User: The target is deoxyribose-phosphate aldolase from a Verrucomicrobiota bacterium.

Target sequence: MPYTPEAPLGSYIDHTNLRPNATAGDIEKLCTEAIEHQLFAVCLNGCWVQHAWNHLADTDISIATVVGFPLGASDSDSKRYETEVAVDNGANEIDMVMNLGGFIEGDHRYIVREIRDIIEGARRWAGESIIETGYFSDEQIVTA

Starting minibinder sequence: SYRARIRARREELVRMFGGITPAEVDDAARSAEAYRSSPDIIRVQLVLRSDEVEYNLILRLPVQ

The predicted pose of the binder on its target:
């Protein structure tokens, strides 16, 4: 079998379950598979963050969660609180869905405030947590 | 290309994710969507699917 010089593939992988109907058993399977293959992270909805932490706390596997998912249309204070709860429960990454209406209207101050609130919420509890905002929000944080 | 990078790792994916065939990895690579999340990282949404199992993965591939 040819050997590749790159790092093991699992170290590049987030094992993801964002289904609204996921059960505790589904999350346990996700975590067990992540441990078995030494994956980089699991990605799941906020209600499962503490459950995943109970399975993963003694490992190097990161816990990523979503905020404002999927619509992005919740109030910015609600997203801030959602972030605070997730980080307190053990999340290492936050993927926020930005407010699309605000983005379309070019309301830059609202979007920057929304991103800033997520970052501040994450930092109050974590100190050293690694925080990423969602796919579109990572690029926006860099520009803001 | 990121699709070629995924196909180059086909045997690893089959070994890691039970119930998935090499052909199903190739199908997943064809359907994969990618975006740049930072100057250094491309994120690829990869769904490995068979009749009995489904795995939803995000690959964090270094930009080369």
């Amino acid at each position: 079998m040819p050997y590749t010089p790159e790092a093991p593939l699992g170290s590049y992988i987030d094992h993801t379950n964002l289904r609204p109907n996921a059960t505790a058993g589904d999350i346990e399977k996700l975590c067990t598979e992540a441990i078995e293959h030494q994956l980089f992270a699991v990605c799941l909805n906020g209600c499962w963050v503490q459950h995943a932490w109970n399975h993963l706390a003694d490992t190097d596997i990161s816990i990523a969660t979503v905020v404002g998912f999927p619509l992005g249309a919740s109030d910015s204070d609600s997203k801030r609180y959602e972030t605070e709860v997730a980080v307190d429960n053990g999340a290492n990454e936050i993927d926020m869905v930005m407010n699309l209406g605000g983005f379309i209207e070019g309301d830059h101050r609202y979007i920057v405030r929304e991103i800033r609130d997520i970052i501040e919420g994450a930092r109050r509890w974590a100190g050293e947590s690694i925080i990423e905002t969602g796919y579109f929000s990572d690029e926006q944080i860099v520009t803001a | 290309s990121y699709r070629a990078r995924i196909r180059a790792r086909r045997e690893e994916l089959v070994r890691m994710f039970g119930g998935i065939t090499p052909a199903e990895v190739d199908d997943a690579a064809r359907s994969a969507e990618a975006y740049r999340s930072s100057p250094d990282i491309i994120r690829v949404q990869l769904v490995l699917r068979s009749d009995e199992v489904e795995y939803n993965l995000i690959l964090r591939l270094p930009v080369q």

Reply: None of the binders discussed here has been made or tested, so every structure and every effect on binding is a prediction.

User: Is the binder variant Arg60→Trp + Pro62→Tyr predicted to bind less well than the starting design, our first reference?

Reply: Yes, far weaker binding is predicted. Binder Arg60 forms salt bridges with target Asp14 and Glu93 and backbone hydrogen bonds with target Tyr12, which binder Pro62 also touches. The variant cannot be placed reliably on the target. Losing a positive charge beside acidic residues is a plausible cause, though the mutations are not separated.

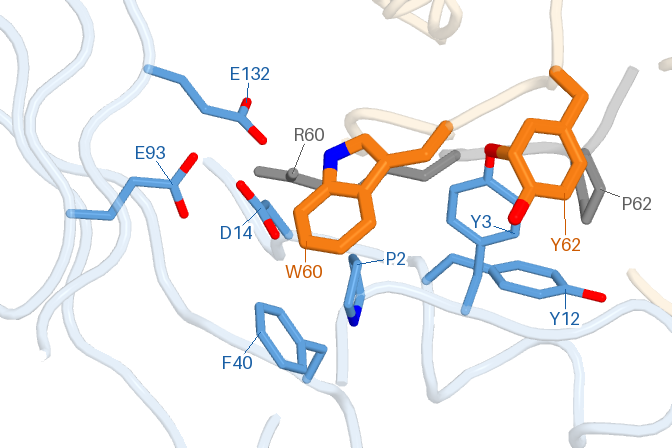
Arg60→Trp + Pro62→Tyr near target Tyr12, Asp14, Phe40 and Glu93, with old side chains in gray, new ones in orange and target residues in blue. Each close-up shows one of several predicted models, with close polar atoms joined by dashes; the discussion ignores those that don't recur across predictions.

User: Is predicted binding gained or reduced with Glu54→Lys + Leu57→Tyr?

Reply: Greatly reduced. Binder Glu54 has no lasting contact, whereas Leu57, on the third strand, rests against target Ile13 and His15. No dependable binding mode emerges. A large, polar tyrosine may fit that spot poorly, but the charge reversal could also contribute.

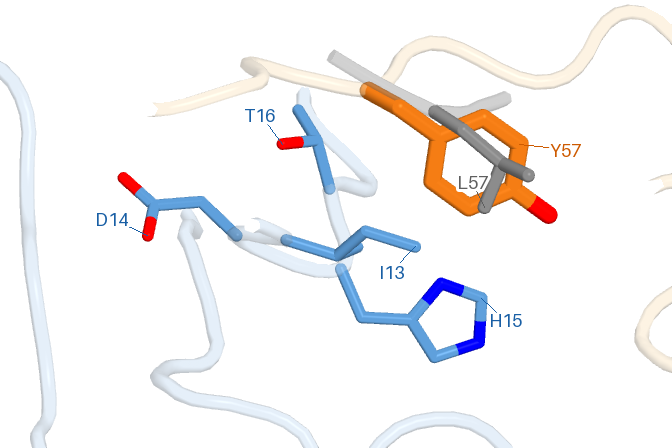
Leu57→Tyr beside target Ile13, Asp14, His15 and Thr16.

User: Is the Leu61→Asp variant a weaker or stronger partner in the predictions?

Reply: Much weaker, it appears, and its position on the target becomes uncertain. Binder Leu61 lies in a loop and makes no consistent contact in this reference, so the contacts do not explain the drop.

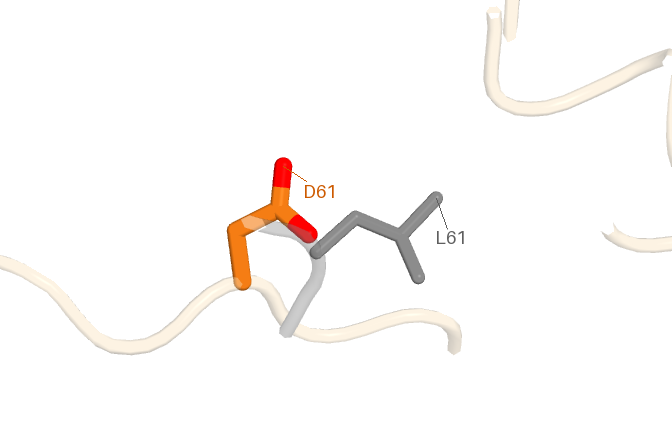
Leu61→Asp laid onto the earlier design's pose, with no target residue close enough to draw.

User: Is the computed effect of Arg5→Met on affinity positive, negative or null?

Reply: Positive. Arg5, in the binder's first helix, has no stable contact, while methionine settles against target Pro5 and Leu9, a nonpolar patch that probably suits an uncharged side chain. The binder shifts, and its Arg9 gains a hydrogen bond to the backbone of target Pro5, although its Arg43 loses a salt bridge to target Glu132. This variant becomes the reference.

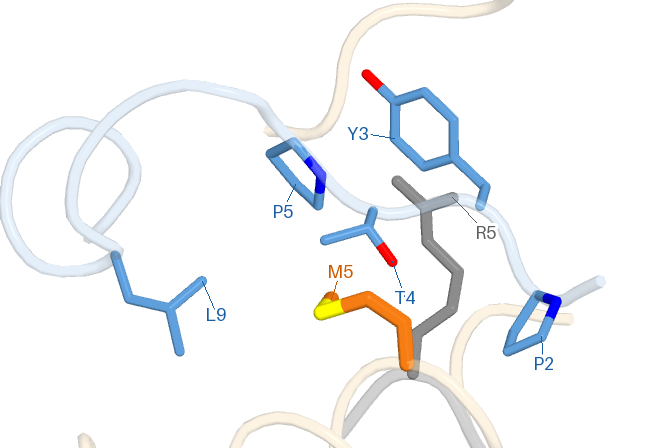
Arg5→Met near target Tyr3, Pro5 and Leu9.

User: Would the Leu57→Gly variant be expected to bind less well than this new reference?

Reply: Yes, much weaker binding is expected, with no trustworthy placement of the binder. Glycine removes the side chain that covers target Ile13 and His15, and it also tends to destabilize strands. Either effect could undermine the pairing between the binder's third strand and the target.

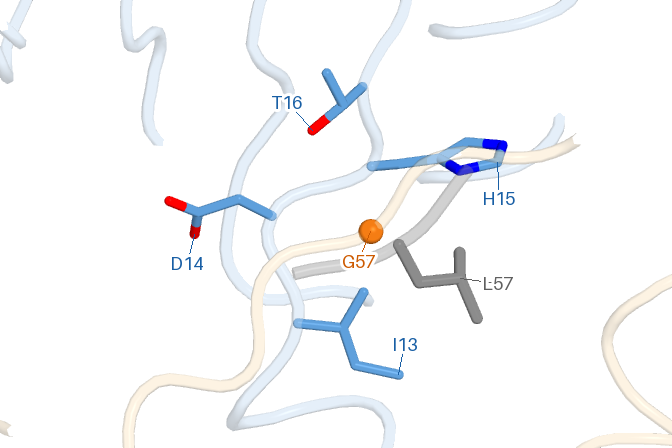
Leu57→Gly beside target Ile13, Asp14, His15 and Thr16.

User: Does the model show binding gained or reduced with Arg49→Met?

Reply: Neither; it is about the same. Neither side chain at this second-strand position engages the target consistently. Binder Glu12 loses its packing against target Leu9, at no evident cost. The mutation is not kept.

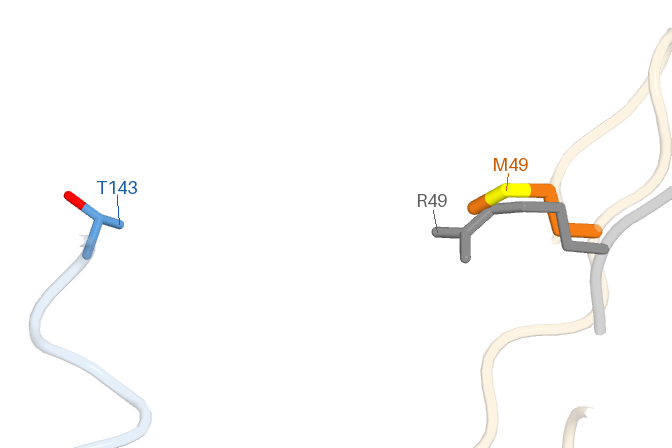
Arg49→Met near target Thr143.

User: Is Val63→Pro predicted to make a weaker or stronger partner?

Reply: Stronger, it appears. Neither residue holds a contact from this loop position, so the benefit seems indirect, perhaps from proline stiffening the binder's tail. Binder Arg9 gains a hydrogen bond to target Tyr3, and binder Met16 and Ile58 regain contact with target Leu9 and Asp14, respectively, while binder Met5 leaves target Pro5. The reference now carries Met5 and Pro63.

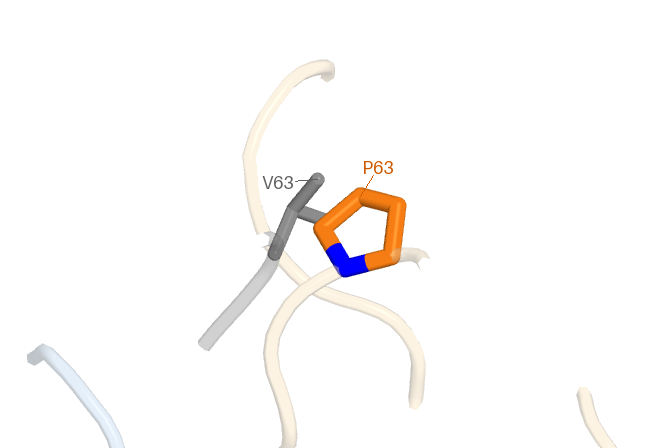
Val63→Pro with the old binder laid onto the new pose and no target residue close enough to draw.

User: Is the predicted effect of Phe17→Tyr positive, negative or null?

Reply: Negative. Binder Phe17, just past the first helix, lies against target Ile13. Tyrosine meets target His15 instead, and binder Leu57 loses its own contact with that histidine. The added hydroxyl may steer the ring away from its hydrophobic partner. Phe17 stays.

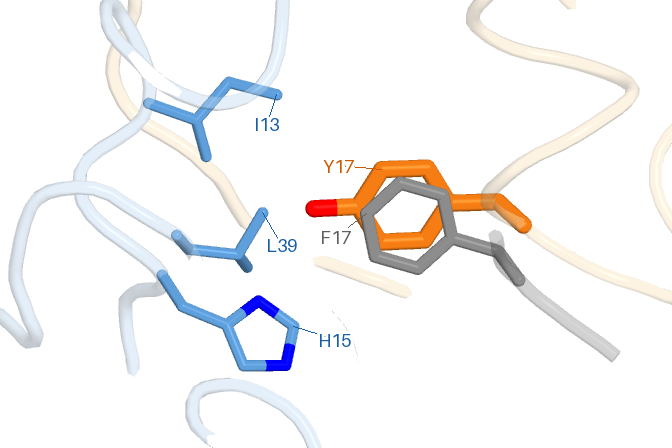
Phe17→Tyr among target Ile13, His15 and Leu39.

User: Is the Tyr55→Thr variant predicted to bind less well than the reference?

Reply: Yes, weaker binding is predicted. Binder Tyr55 only grazes target His15, Lys29 and Glu33, and the shorter threonine keeps just a faint touch on His15. Those peripheral contacts may matter, but they are too light to give a firm explanation.

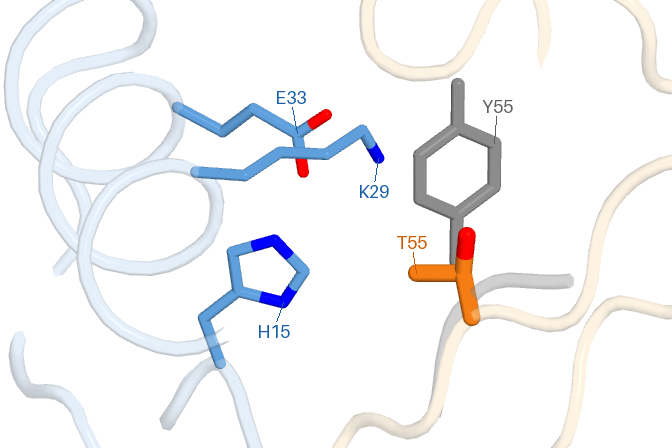
Tyr55→Thr near target His15, Lys29 and Glu33.

User: Is binding computed to be gained or reduced with Glu12→Gln?

Reply: Reduced. Binder Glu12 rests against target Leu9 and hydrogen-bonds to its backbone. Glutamine keeps the packing but not the bond, and binder Arg9 loses its hydrogen bonds to the backbone of target Pro5 and Ala7. The carboxylate may help organize this polar network along the first helix.

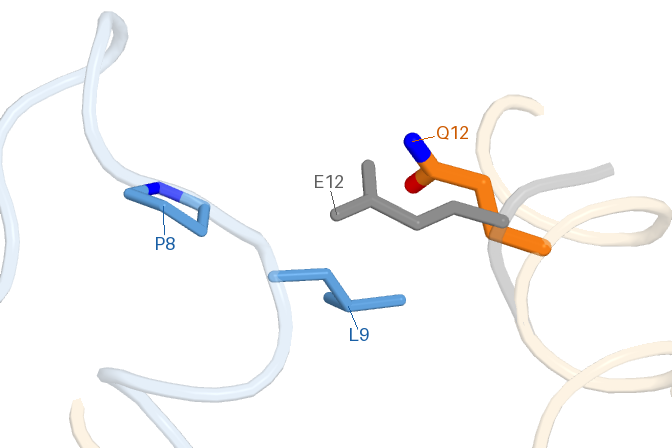
Glu12→Gln beside target Pro8 and Leu9.

User: Is Arg9→Leu + Glu12→Ala modelled as a weaker or stronger partner?

Reply: Weaker, it appears. Binder Arg9 hydrogen-bonds to target Tyr3 and to the backbone of Pro5 and Ala7. Leucine offers only packing, against target Tyr3, Pro5 and Leu9, while the new alanine scarcely reaches target Leu9. Nonpolar contact seems a poor substitute for the hydrogen bonds, though the cost cannot be divided between the mutations.

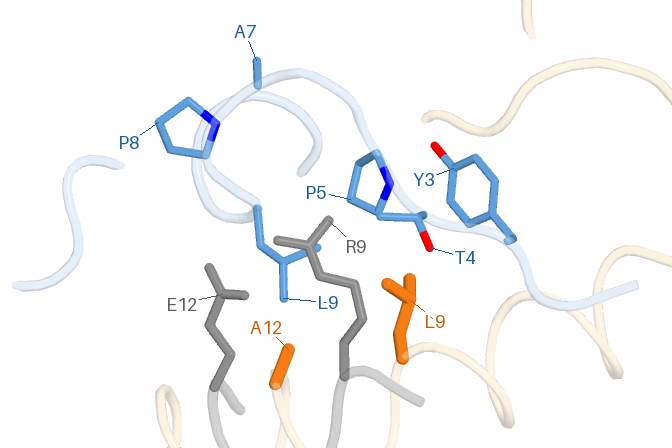
Arg9→Leu + Glu12→Ala near target Tyr3, Pro5, Ala7 and Leu9.

User: Is the expected effect of Tyr55→Phe on affinity positive, negative or null?

Reply: Negative. Phenylalanine brushes target His15, Lys29 and Glu33 just as tyrosine does, so the contacts do not account for the loss. Threonine also falls short here, which suggests that both the long ring and its hydroxyl are useful beside these polar residues.

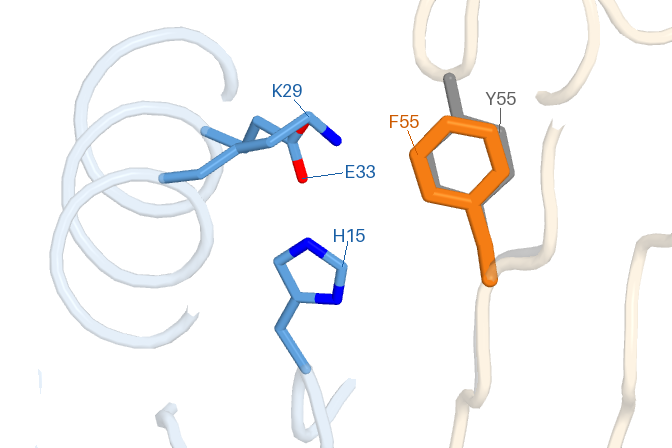
Tyr55→Phe near target His15, Lys29 and Glu33.

User: Would Met16→Leu + Leu59→Phe be expected to bind less well than the reference?

Reply: Yes, far weaker binding is expected. At binder position 16, leucine keeps methionine's packing and backbone hydrogen bond with target His37 but loses target Leu9. Phe59 reaches that leucine while retaining target Ile13, yet neighboring binder Leu57 and Ile58 lose target His15 and Asp14, respectively. The new shapes may disturb the packing, though this variant alone cannot say which is responsible.

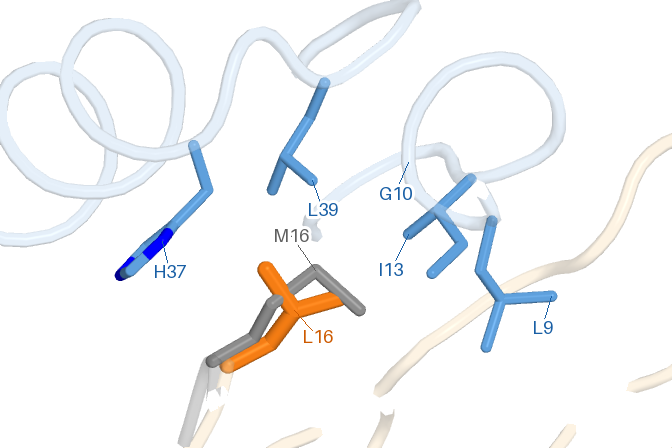
Met16→Leu among target Leu9, Gly10, Ile13, His37 and Leu39.

User: Is predicted binding gained or reduced with Phe17→His?

Reply: Sharply reduced. Histidine gives up the contact with target Ile13 and finds no stable replacement. Binder Met16 also loses target Leu9, and binder Leu57 loses target His15. As with tyrosine, a more polar ring seems ill suited to this hydrophobic spot.

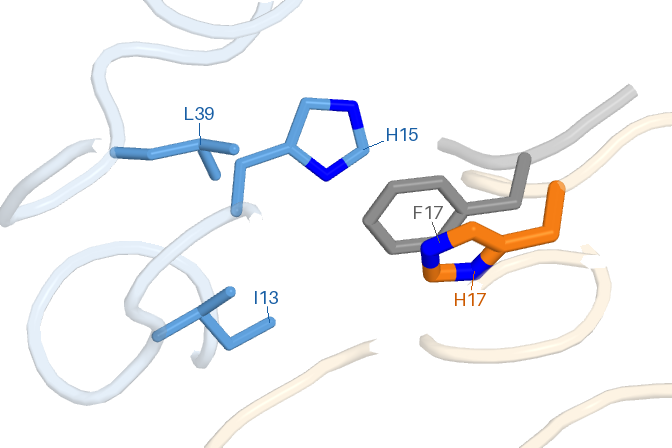
Phe17→His near target Ile13, His15 and Leu39.

User: Do the predictions make Phe17→Met + Leu57→Phe a weaker or stronger partner?

Reply: Weaker. Binder Met17 contacts target His37 rather than Ile13, while Phe57 keeps leucine's partners, target Ile13 and His15. Binder Tyr55 sits more firmly against target His15 and Glu33, but binder Met16 loses target Leu9. Either mutation could be responsible, although all three replacements for Phe17 share the loss of its Ile13 contact.

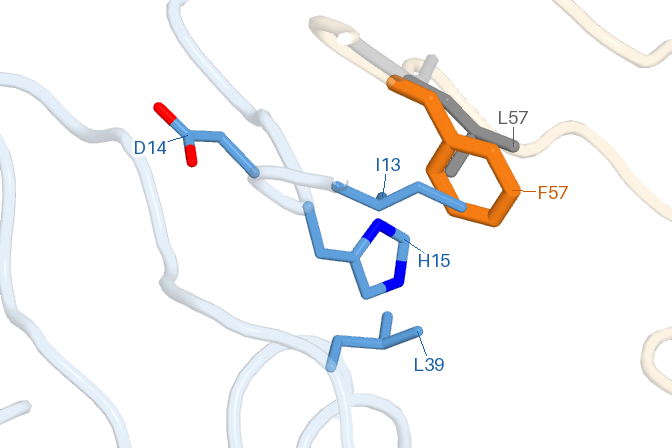
Leu57→Phe beside target Ile13, Asp14, His15 and Leu39.

User: Is the modelled effect of Pro62→Phe positive, negative or null?

Reply: Negative. In the reference, binder Pro62 lies against target Tyr3. Phenylalanine reaches target Met1 and Pro2 instead, and binder Met16 and Ile58 lose target Leu9 and Asp14, respectively. The tip of the target chain may be a poor anchor, and proline's rigidity may also be missed.

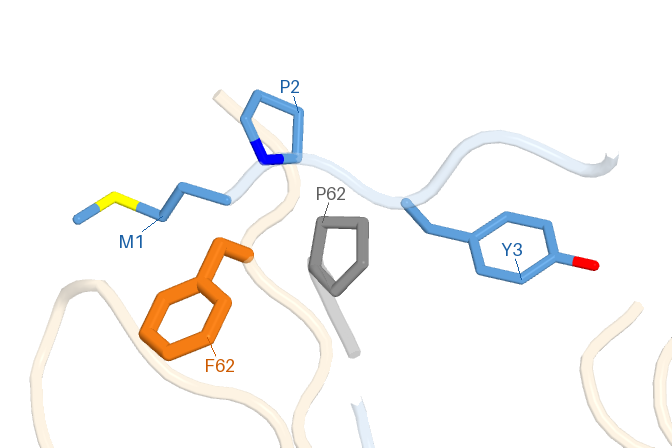
Pro62→Phe near target Met1, Pro2 and Tyr3.

User: Is Tyr35→Arg + Leu61→Asp predicted to bind less well than the reference?

Reply: No, better binding is predicted. Tyr35, on the binder's first strand, only skims target Gln140, whereas arginine lays its long side chain against target Phe136 and Ile141. Asp61 weakens leucine's contact with target Tyr3, which binder Pro63 now touches in place of Pro62. Binder Arg60 gains packing against target Tyr12, while binder Glu12 loses its hydrogen bond and Arg43 its salt bridge to target Asp95.

Arg35 is a tempting explanation, since Leu61→Asp alone is strongly unfavorable in the starting design. The background has changed, however, and Arg35 is not examined alone, so the credit belongs to the pair. Both join the reference.

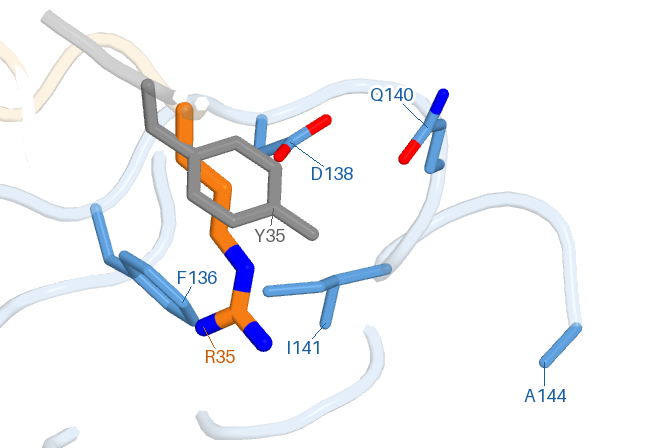
Tyr35→Arg near target Phe136, Asp138, Gln140 and Ile141.

User: Is computed binding gained or reduced with Met16→Leu by itself?

Reply: Greatly reduced. Both residues lean on target His37 and make the same backbone hydrogen bond to it, and binder Glu12 even recovers its bond to target Leu9. The contacts therefore do not explain the result; perhaps flexible, unbranched methionine fits where leucine cannot. This mutation may also account for much of the earlier loss alongside Leu59→Phe.

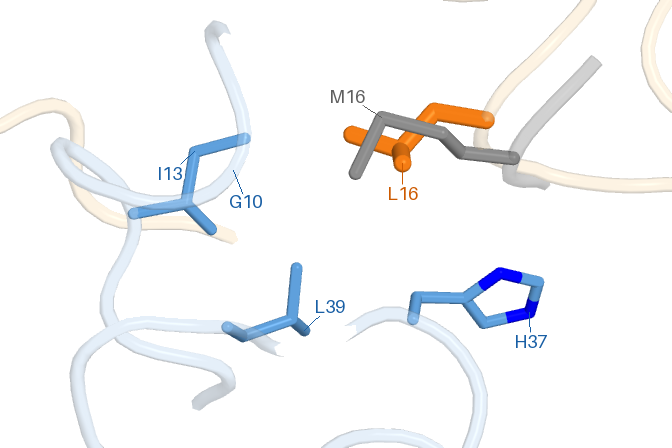
Met16→Leu near target Gly10, Ile13, His37 and Leu39.

User: Is Ser38→Ala + Asp61→Ser predicted to be a weaker or stronger partner?

Reply: Weaker, it appears. Alanine loses binder Ser38's light contact with target Tyr135. The binder's tail also changes partners: Ser61 grazes target Tyr12 rather than Tyr3, and Pro62 and Pro63 settle against Tyr12. Binder Pro63 and Arg9 both let go of target Tyr3, which may be the cost, though neither mutation is isolated.

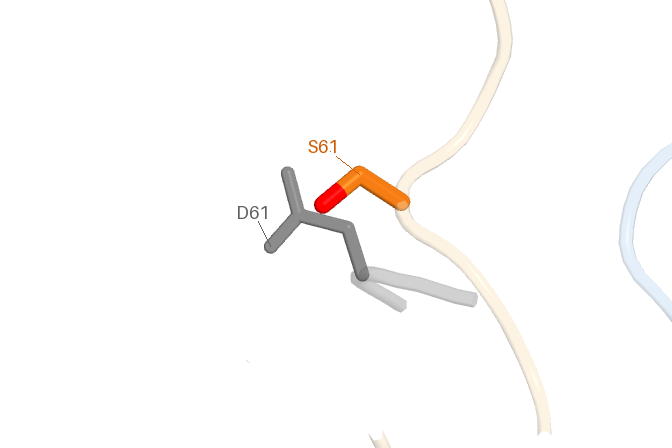
Asp61→Ser, with no target residue close enough to draw.

User: Which design is best overall?

Reply: The one carrying Arg5→Met + Tyr35→Arg + Leu61→Asp + Val63→Pro. Its predicted binding is far better than that of the starting design, and its interface is modelled with confidence.

Final sequence: SYRAMIRARREELVRMFGGITPAEVDDAARSAEARRSSPDIIRVQLVLRSDEVEYNLILRDPPQ

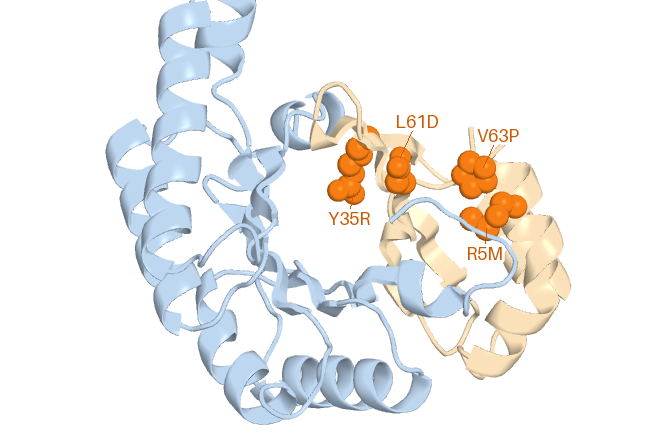
The whole final complex, with the target in pale blue, the binder in pale orange and side chains that differ from the start as orange spheres.

User: What does this target want from a binder?

Reply: The predictions favor a strand that pairs with the target's backbone, with binder Asn56, Ile58 and Arg60 bonding to target Thr16, Asp14 and Tyr12, respectively. Around target Ile13 they favor hydrophobic side chains: binder Phe17, Leu57 and Leu59. The acidic patch of target Asp14, Glu93 and Glu132 is met by positive charge from binder Arg60 and Arg43.

Along the first helix, the favored pattern is nonpolar Met5 near target Tyr3, Arg9 donating hydrogen bonds to the target's N-terminal loop, Glu12 and Leu13 against target Leu9, and Met16 against target His37. At the edges, the predictions favor Tyr55, prolines at 62 and 63, and Arg35 against target Phe136 and Ile141, in combination with Asp61. Nearby, binder Ser37 pairs with the backbone of target Tyr135.

In the binder, they argue most strongly against leucine at 16, histidine at 17 and glycine at 57, and, on evidence from a double mutation, against replacing Arg60 and Pro62 with aromatics. Even conservative changes at 12, 17 and 55 lower predicted binding, and Asp61 should not be assumed to help outside the combination in which it appears.